Mutating a minibinder against a histidine phosphatase family protein

The target was a histidine phosphatase family protein from a Leptospiraceae bacterium.

Target sequence: MYKHIYLVRHGETEFNLEGKIQGGGLDSPLTEKGKEQAKKLADHLKDSGFSVNRIYASPLGRAMETARILNEALNLEINEEPLLKEINCGNFEGKLISSIDSEKLRKLRVDPEEKYPGGENVIDVKHRAEQFLNKIRSDKKDSVLIVSHGNFNRAFACAATGMNSFMAMKIYQDNTGFNYLFKSGEYYRIGMWNSTAHLGFLPKQVSVT

Starting minibinder, the first template: SEFTDDDKAGYSEEQFEELYDAAKEVVKEYYEGGLNPESVKDQAKLMVKIAALEGLTSPEEVKQMTLEDLNFFN

Predicted structure:
């Protein structure tokens, strides 16, 4: 069982810029900014002497590209894991987020039971996160790096800590935001959530006055 | 028109235009001009929908929004 879990969201993608839904079935490449975000995290980890015993990554291209950039500092095998994929957005994949009707958007924003049509809800993702934790329980290693997605990481926090699923709707995960969890009894504790120190010291604000 | 009733999110036409213009300014600032005009429009529409869900009513309130809400769905 891993004592230390490090969890990272992929860098910015072209669909992120366009406000298009990617989900578990579509992919877009990292932007130049997305590659730079991952590189800054890799340099930050290298400069701190960071090491882990194993890397798991979502098989989606945006997560794999981020993992490969981080791995320049680590030189490990990247283990692809389908359980780490982003929430399946079903019929909404490829659509503009702005095209979702307001009532559906409201429900998706606040209710972990609200399902993407033909896809998953946050509770389904939490279940996949629990399956992954159970799968790696027998690993005889101390520390792991996981590269995944925004919805997955928020649901994973709930799966690992035993927090209620509504908590996944109340936390953020920035591109390349760095999370740390450590084993404490039956559950993991969050030691750090959504660090962007490698990009700057505070989350980006857009208020101009 | 270029906007559906759903795009306007329950605002009056005049108020929607005011909030949408503020949202476009926020989106342009955040991306430092790196977004094409159609993507600016799409992100600004989403911001107005989120503003309605938050009960916001003024351009000043929209200008104080964070783009983490957009990031939540991306």
């Amino acid at each position: 069982m891993y004592k230390h879990i490090y969890l990272v969201r992929h860098g910015e993608t072209e669909f992120n810029l366009e406000g298009k839904i990617q989900g578990g079935g579509l992919d877009s490449p990292l932007t130049e900014k997305g590659k730079e975000q991952a590189k800054k995290l890799a340099d930050h980890l290298k400069d701190s002497g960071f090491s882990v015993n194993r890397i798991y990554a979502s098989p989606l291209g945006r997560a794999m590209e981020t993992a490969r950039i981080l791995n320049e500092a680590l030189n490990l095998e990247i283990n692809e894991e389908p359980l780490l994929k982003e929430i399946n957005c079903g019929n909404f994949e490829g659509k503009l987020i702005s095209s979702i009707d307001s009532e559906k958007l409201r429900k998706l924003r606040v209710d972990p039971e609200e399902k993407y049509p033909g896809g998953e809800n946050v509770i389904d993702v939490k279940h996949r996160a629990e399956q992954f934790l159970n799968k790696i329980r027998s690993d005889k290693k101390d520390s792991v790096l996981i590269v995944s997605h925004g919805n997955f990481n928020r649901a994973f926090a709930c799966a690992a800590t035993g927090m209620n699923s509504f908590m996944a709707m109340k936390i953020y995960q920035d591109n390349t935001g760095f999370n740390y969890l450590f084993k404490s009894g039956e559950y993991y504790r969050i030691g750090m959530w959504n660090s962007t120190a490698h990009l700057g010291f505070l989350p980006k604000q857009v208020s101009v006055t | 028109s270029e906007f559906t009733d759903d795009d306007k999110a329950g605002y009056s036409e005049e108020q929607f235009e005011e909030l949408y213009d503020a949202a476009k300014e926020v989106v342009k600032e955040y991306y430092e001009g790196g977004l094409n005009p159609e993507s600016v429009k799409d992100q600004a529409k989403l911001m107005v929908k989120i503003a309605a869900l938050e009960g916001l009513t003024s351009p000043e309130e929209v200008k104080q929004m964070t783009l983490e809400d957009l990031n939540f769905f991306n």

Every structure and outcome here came from computational prediction, not from an assay.

The first candidate put methionine in place of both Lys49 and Phe72. The lysine had hydrogen-bonded to the target's backbone at Ser98 and Ile100, and the phenylalanine had rested against target Arg109, Arg154 and Met169. The pair seemed to hurt predicted binding badly. No reliable pose emerged, and either mutation could have been responsible.

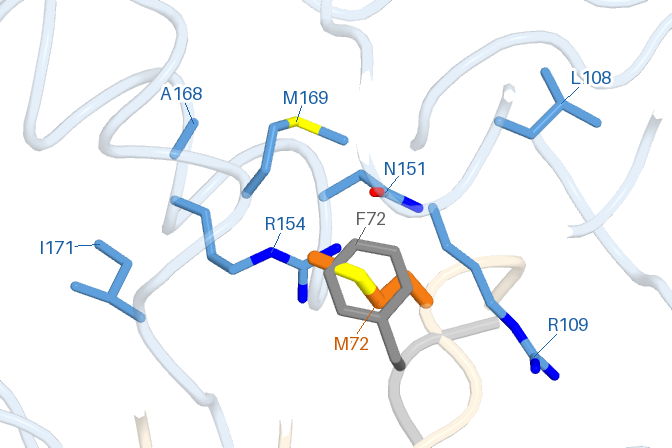
Methionine in place of Phe72 near target Arg109, Arg154 and Met169, with the old side chain gray, the new one orange and target residues blue. Throughout, dashed lines are the polar contacts of just the one model drawn; a bond that most other predictions lack is treated as absent in the text.

The next candidate again had methionine in place of Phe72, now with alanine in place of Leu46, which had touched target Ile97 and Ser98. These appeared inconsequential for predicted binding. Both new residues kept the old partners, and Met72 added a backbone hydrogen bond to target Asn151. Methionine could apparently stand in for the ring, casting suspicion on Met49 in the previous candidate.

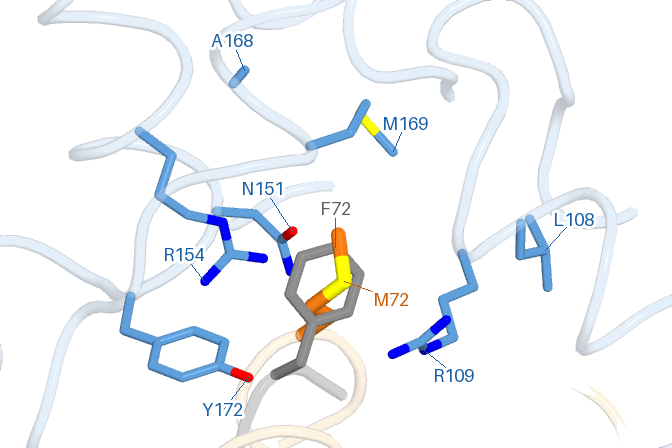
Methionine in place of Phe72 among target Arg109, Asn151, Arg154 and Met169.

Then came lysine in place of Asn71, which had only grazed the target, and serine in place of the terminal Asn74, which had hydrogen-bonded to target Arg9 and Asn16. With these installed, the binder was predicted to be inferior. It could not be placed with confidence, so the two effects remained entangled.

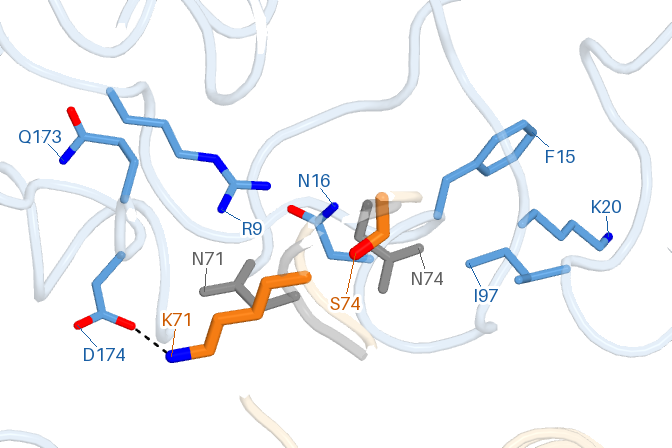
Lysine in place of Asn71 and serine in place of Asn74, near target Arg9, Asn16 and Asp174.

Glutamate went in place of both Asp42, which had touched target Leu96, and Asp69, which had formed a salt bridge with target Arg109. Computed binding was essentially unaffected. Both interactions survived, and Glu42 reached a hydrogen bond with target Ser98. Keeping the charges probably made the extra length easy to accommodate.

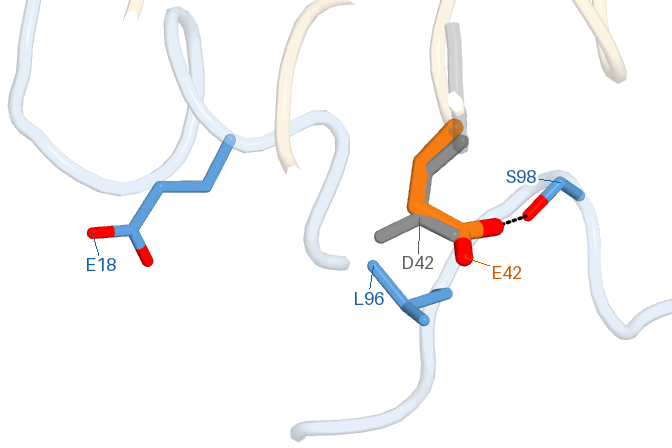
Glutamate in place of Asp42 beside target Leu96 and Ser98.

Another candidate had serine in place of Val40, which had no steady target contact, and glutamate in place of Gln43, which had hydrogen-bonded to the target's backbone at Asn16 and Leu17. All told, this variant was predicted to bind far more strongly, and it became the template. The binder shifted, bringing Glu43 against target Ser98, while Ser40 made no lasting contact. Binder Asp6 let go, but Tyr31, Leu35 and Glu32 gained contacts with target Gly19, Glu18 and Lys33 respectively, the last a salt bridge. The new seating may explain the gain, though neither mutation could claim it alone.

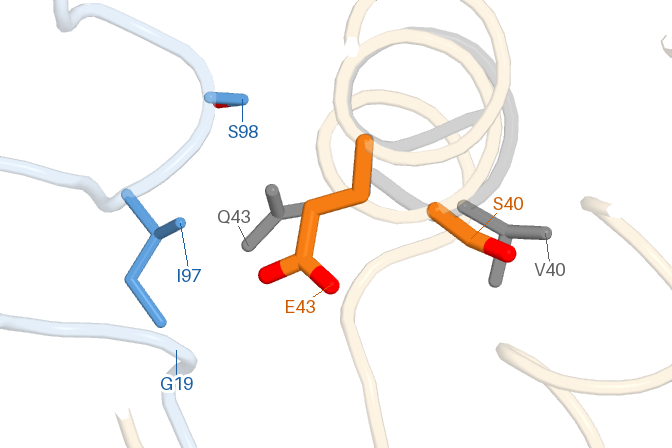
Glutamate in place of Gln43 and serine in place of Val40, with the old binder laid onto the new pose near target Gly19, Ile97 and Ser98.

Next, alanine went in place of Glu43, which had leaned on target Ser98, and isoleucine in place of Leu46, which now touched target Ile97, Ser98, Ser102 and Leu105. The combination seemed to hurt predicted binding. Ala43 hardly reached Ser98, and Ile46 kept only that partner. A shorter side chain beside one branched near the backbone probably covered this surface less well.

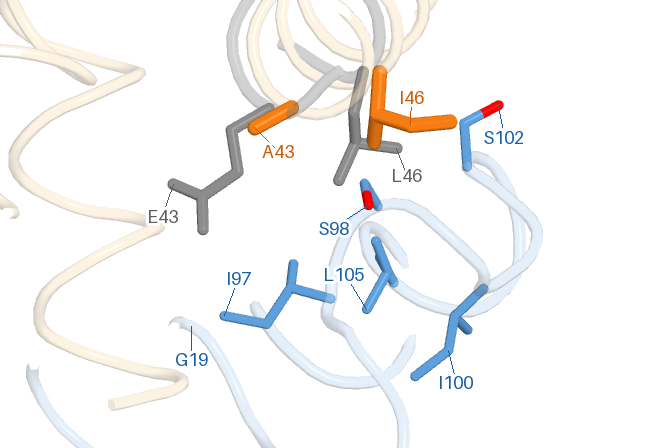
Alanine in place of Glu43 and isoleucine in place of Leu46, near target Ile97, Ser98, Ser102 and Leu105.

A single mutation followed: aspartate in place of Glu68, which had bridged to target Arg109 and touched target Tyr172. It appeared beneficial to predicted binding and joined the template. Asp68 gave up the salt bridge but hydrogen-bonded to Tyr172 through both backbone and side chain. The shorter acid seemingly fitted the tyrosine better.

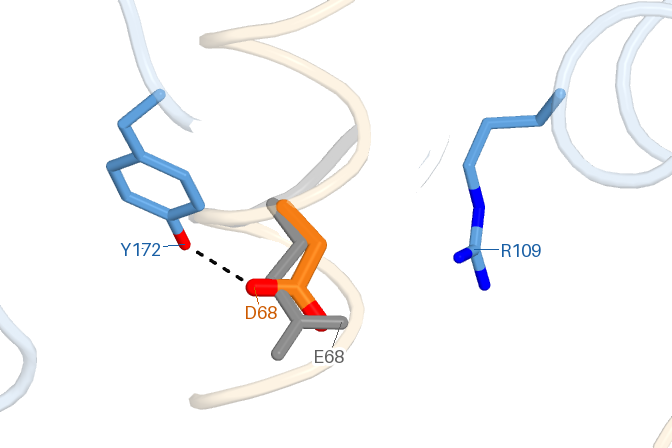
Aspartate in place of Glu68 near target Arg109 and Tyr172.

Methionine then went in place of Glu60, which had no steady partner, and arginine in place of Lys63, which had lain against target Val206. With these installed, the modelled binder proved about equivalent. Arg63 kept the valine contact and Met60 merely brushed the target's tail, so little had changed at this edge.

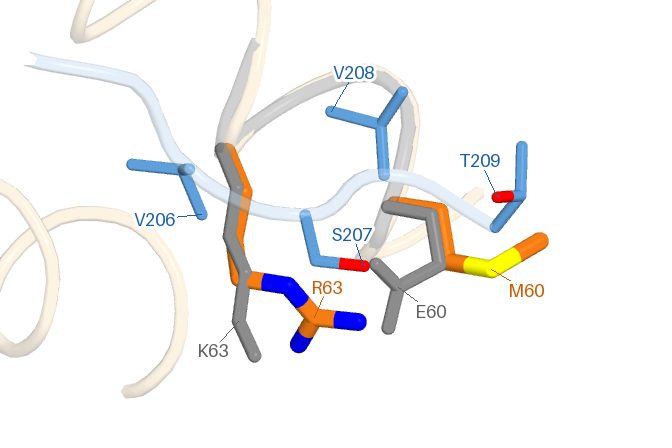
Methionine in place of Glu60 and arginine in place of Lys63, along target Val206 to Thr209.

The following candidate had proline in place of Glu54, which had formed salt bridges with target Arg106 and Arg109, and leucine in place of Phe73, which had nestled against target Leu105, Leu108 and Arg109. Predicted binding suffered greatly. The pose moved, Pro54 lost steady contact, and Leu73 touched only target Ile97 and Leu105. The missing charge, proline's strain on a helix and the loss of the ring could all have contributed.

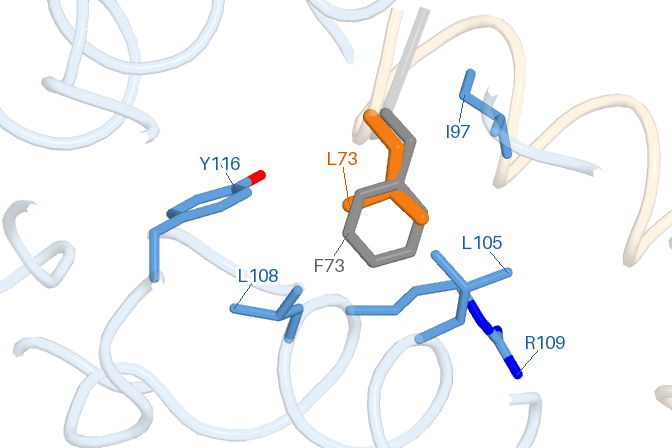
Leucine in place of Phe73 among target Ile97, Leu105, Leu108 and Arg109.

Glutamate was tried in place of that same Phe73, along with alanine in place of Lys63, the neighbor of target Val206. This variant was predicted to bind far more weakly. No trustworthy pose was found. Burying a charge in a largely hydrophobic pocket was the likelier problem, although the alanine was not tested separately.

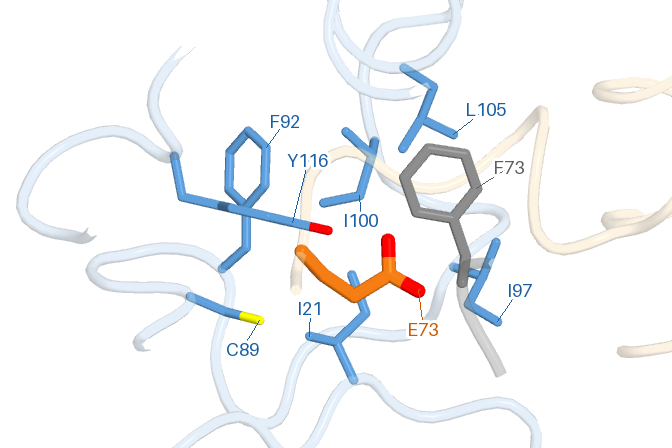
Glutamate in place of Phe73, laid onto the template's pose near target Ile97, Ile100 and Leu105.

Glutamine then returned in place of Glu43, beside target Ser98, while glutamate went in place of Leu53, which had touched target Ser102, Glu103 and Arg106. The pair seemed to hurt computed binding. Gln43 made only faint contact. Glu53 bonded to Ser102 and Arg106 but sat near the like charge of Glu103, and binder Glu54 lost its own bridge to Arg106. The two binder acids may have competed for one arginine, though Gln43 could also have mattered.

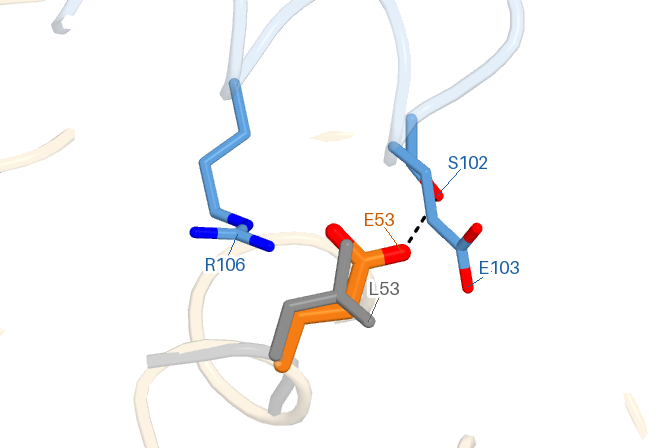
Glutamate in place of Leu53 beside target Ser102, Glu103 and Arg106.

Isoleucine went in place of Ser39, which had lightly touched target Leu96 and Ser98. It appeared highly detrimental to predicted binding. Ile39 settled against target Glu18, which binder Leu35 no longer touched, and binder Tyr30 and Leu53 lost contacts with target Lys204 and Arg106. In this setting, the new contact apparently came at the expense of others.

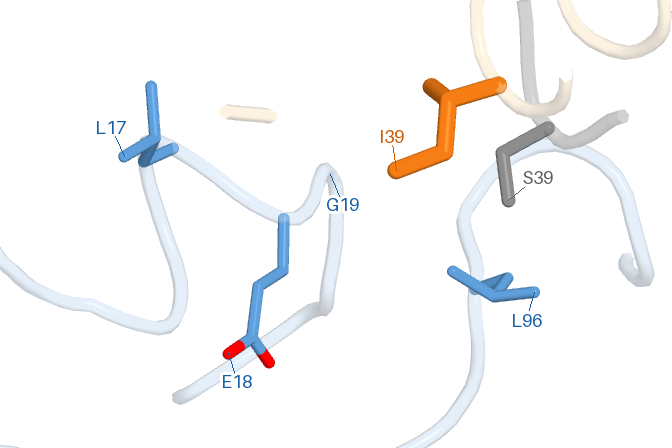
Isoleucine in place of Ser39 near target Glu18 and Leu96.

Valine was put in place of Asn71, which by now hydrogen-bonded to target Arg154, Gln173 and Asp174 and touched Tyr172. With valine installed, the binder was predicted to be far inferior. It had no dependable pose, probably because a hydrocarbon side chain could not sustain that polar network.

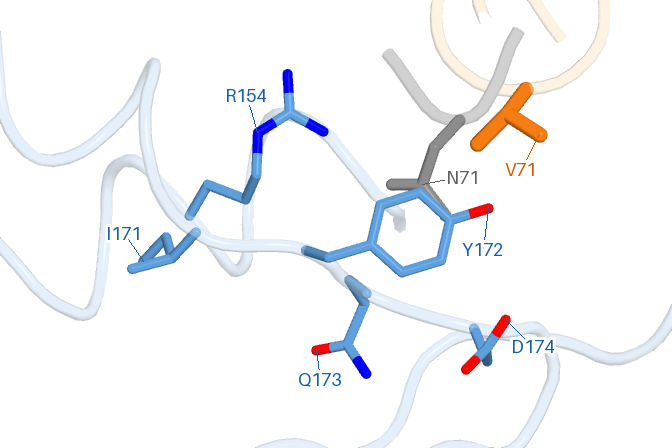
Valine in place of Asn71 near target Arg154, Tyr172, Gln173 and Asp174.

Isoleucine in place of Ser39, on the fringe of target Leu96, was then paired with methionine in place of Asp69, the salt-bridge partner of target Arg109. Predicted binding improved, and both mutations entered the template. Ile39 now lay against Leu96, Met69 spanned target Leu105 and Arg109, and binder Phe73 reached target Ile97. Since isoleucine alone had fared badly on the same template, methionine made the difference, perhaps by extending the hydrophobic patch around Phe73. Whether it needed the isoleucine went untested.

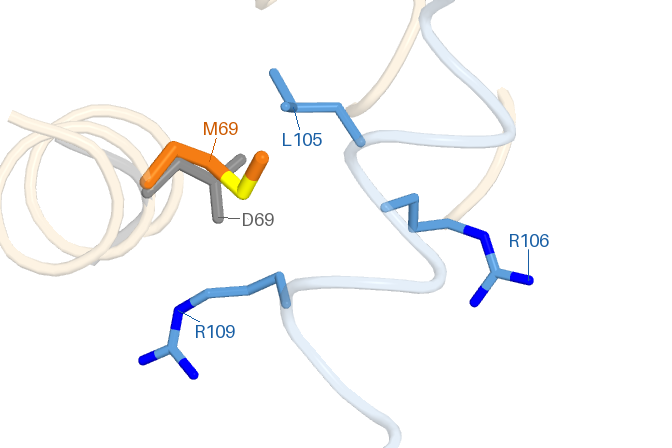
Methionine in place of Asp69 near target Leu105, Arg106 and Arg109.

Glutamine went in place of Lys49, which now only skimmed target Ser102, and aspartate in place of Glu54, which bridged to target Arg106. All told, this variant was predicted to bind about the same. Both contacts persisted, suggesting that either acid could serve the arginine and that the lysine mattered little in this pose.

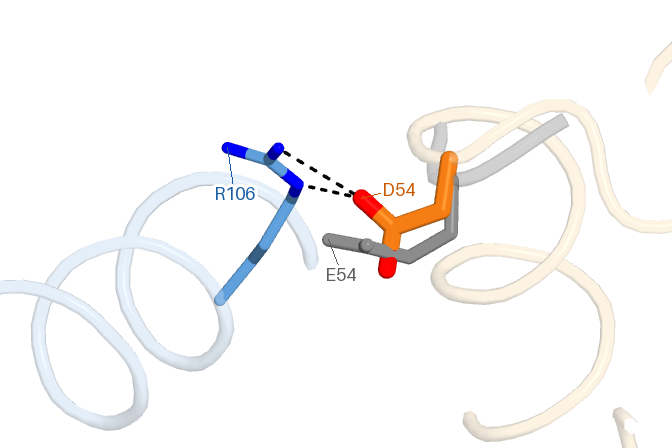
Aspartate in place of Glu54 beside target Arg106.

The best design was therefore the template carrying Ile39, Ser40, Glu43, Asp68 and Met69. It had a confidently modelled interface and was predicted to bind far better than the starting binder.

Final sequence: SEFTDDDKAGYSEEQFEELYDAAKEVVKEYYEGGLNPEISKDEAKLMVKIAALEGLTSPEEVKQMTLDMLNFFN

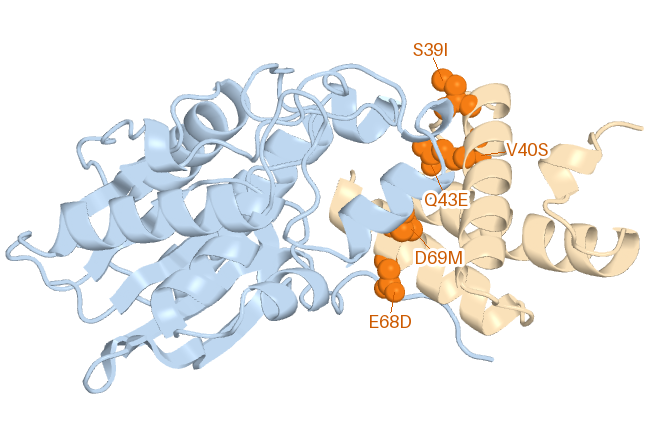
The final complex, with the target pale blue, the binder pale orange and side chains that differ from the start as orange spheres.

The predictions favored a binder anchored by its last helix. That meant a large hydrophobic side chain at position 73, phenylalanine among those tried, against target Ile97, Leu105 and Leu108, with methionine alongside at 69 and phenylalanine or methionine at 72. Short polar residues completed the anchor: Asp68 for target Tyr172, Asn71 for target Arg154 and Asp174, and probably Asn74 for target Arg9 and Asn16.

Along the middle helix, they favored the pairing of Ser40 and Glu43, leucines at 46 and 53, and an acid at 54 facing target Arg106, though these positions were only tested in pairs. They weighed against valine at 71 and against isoleucine at 39 without Met69. Less certainly, they disfavored a charge at 73, proline at 54, and an acid at 53 next to target Glu103.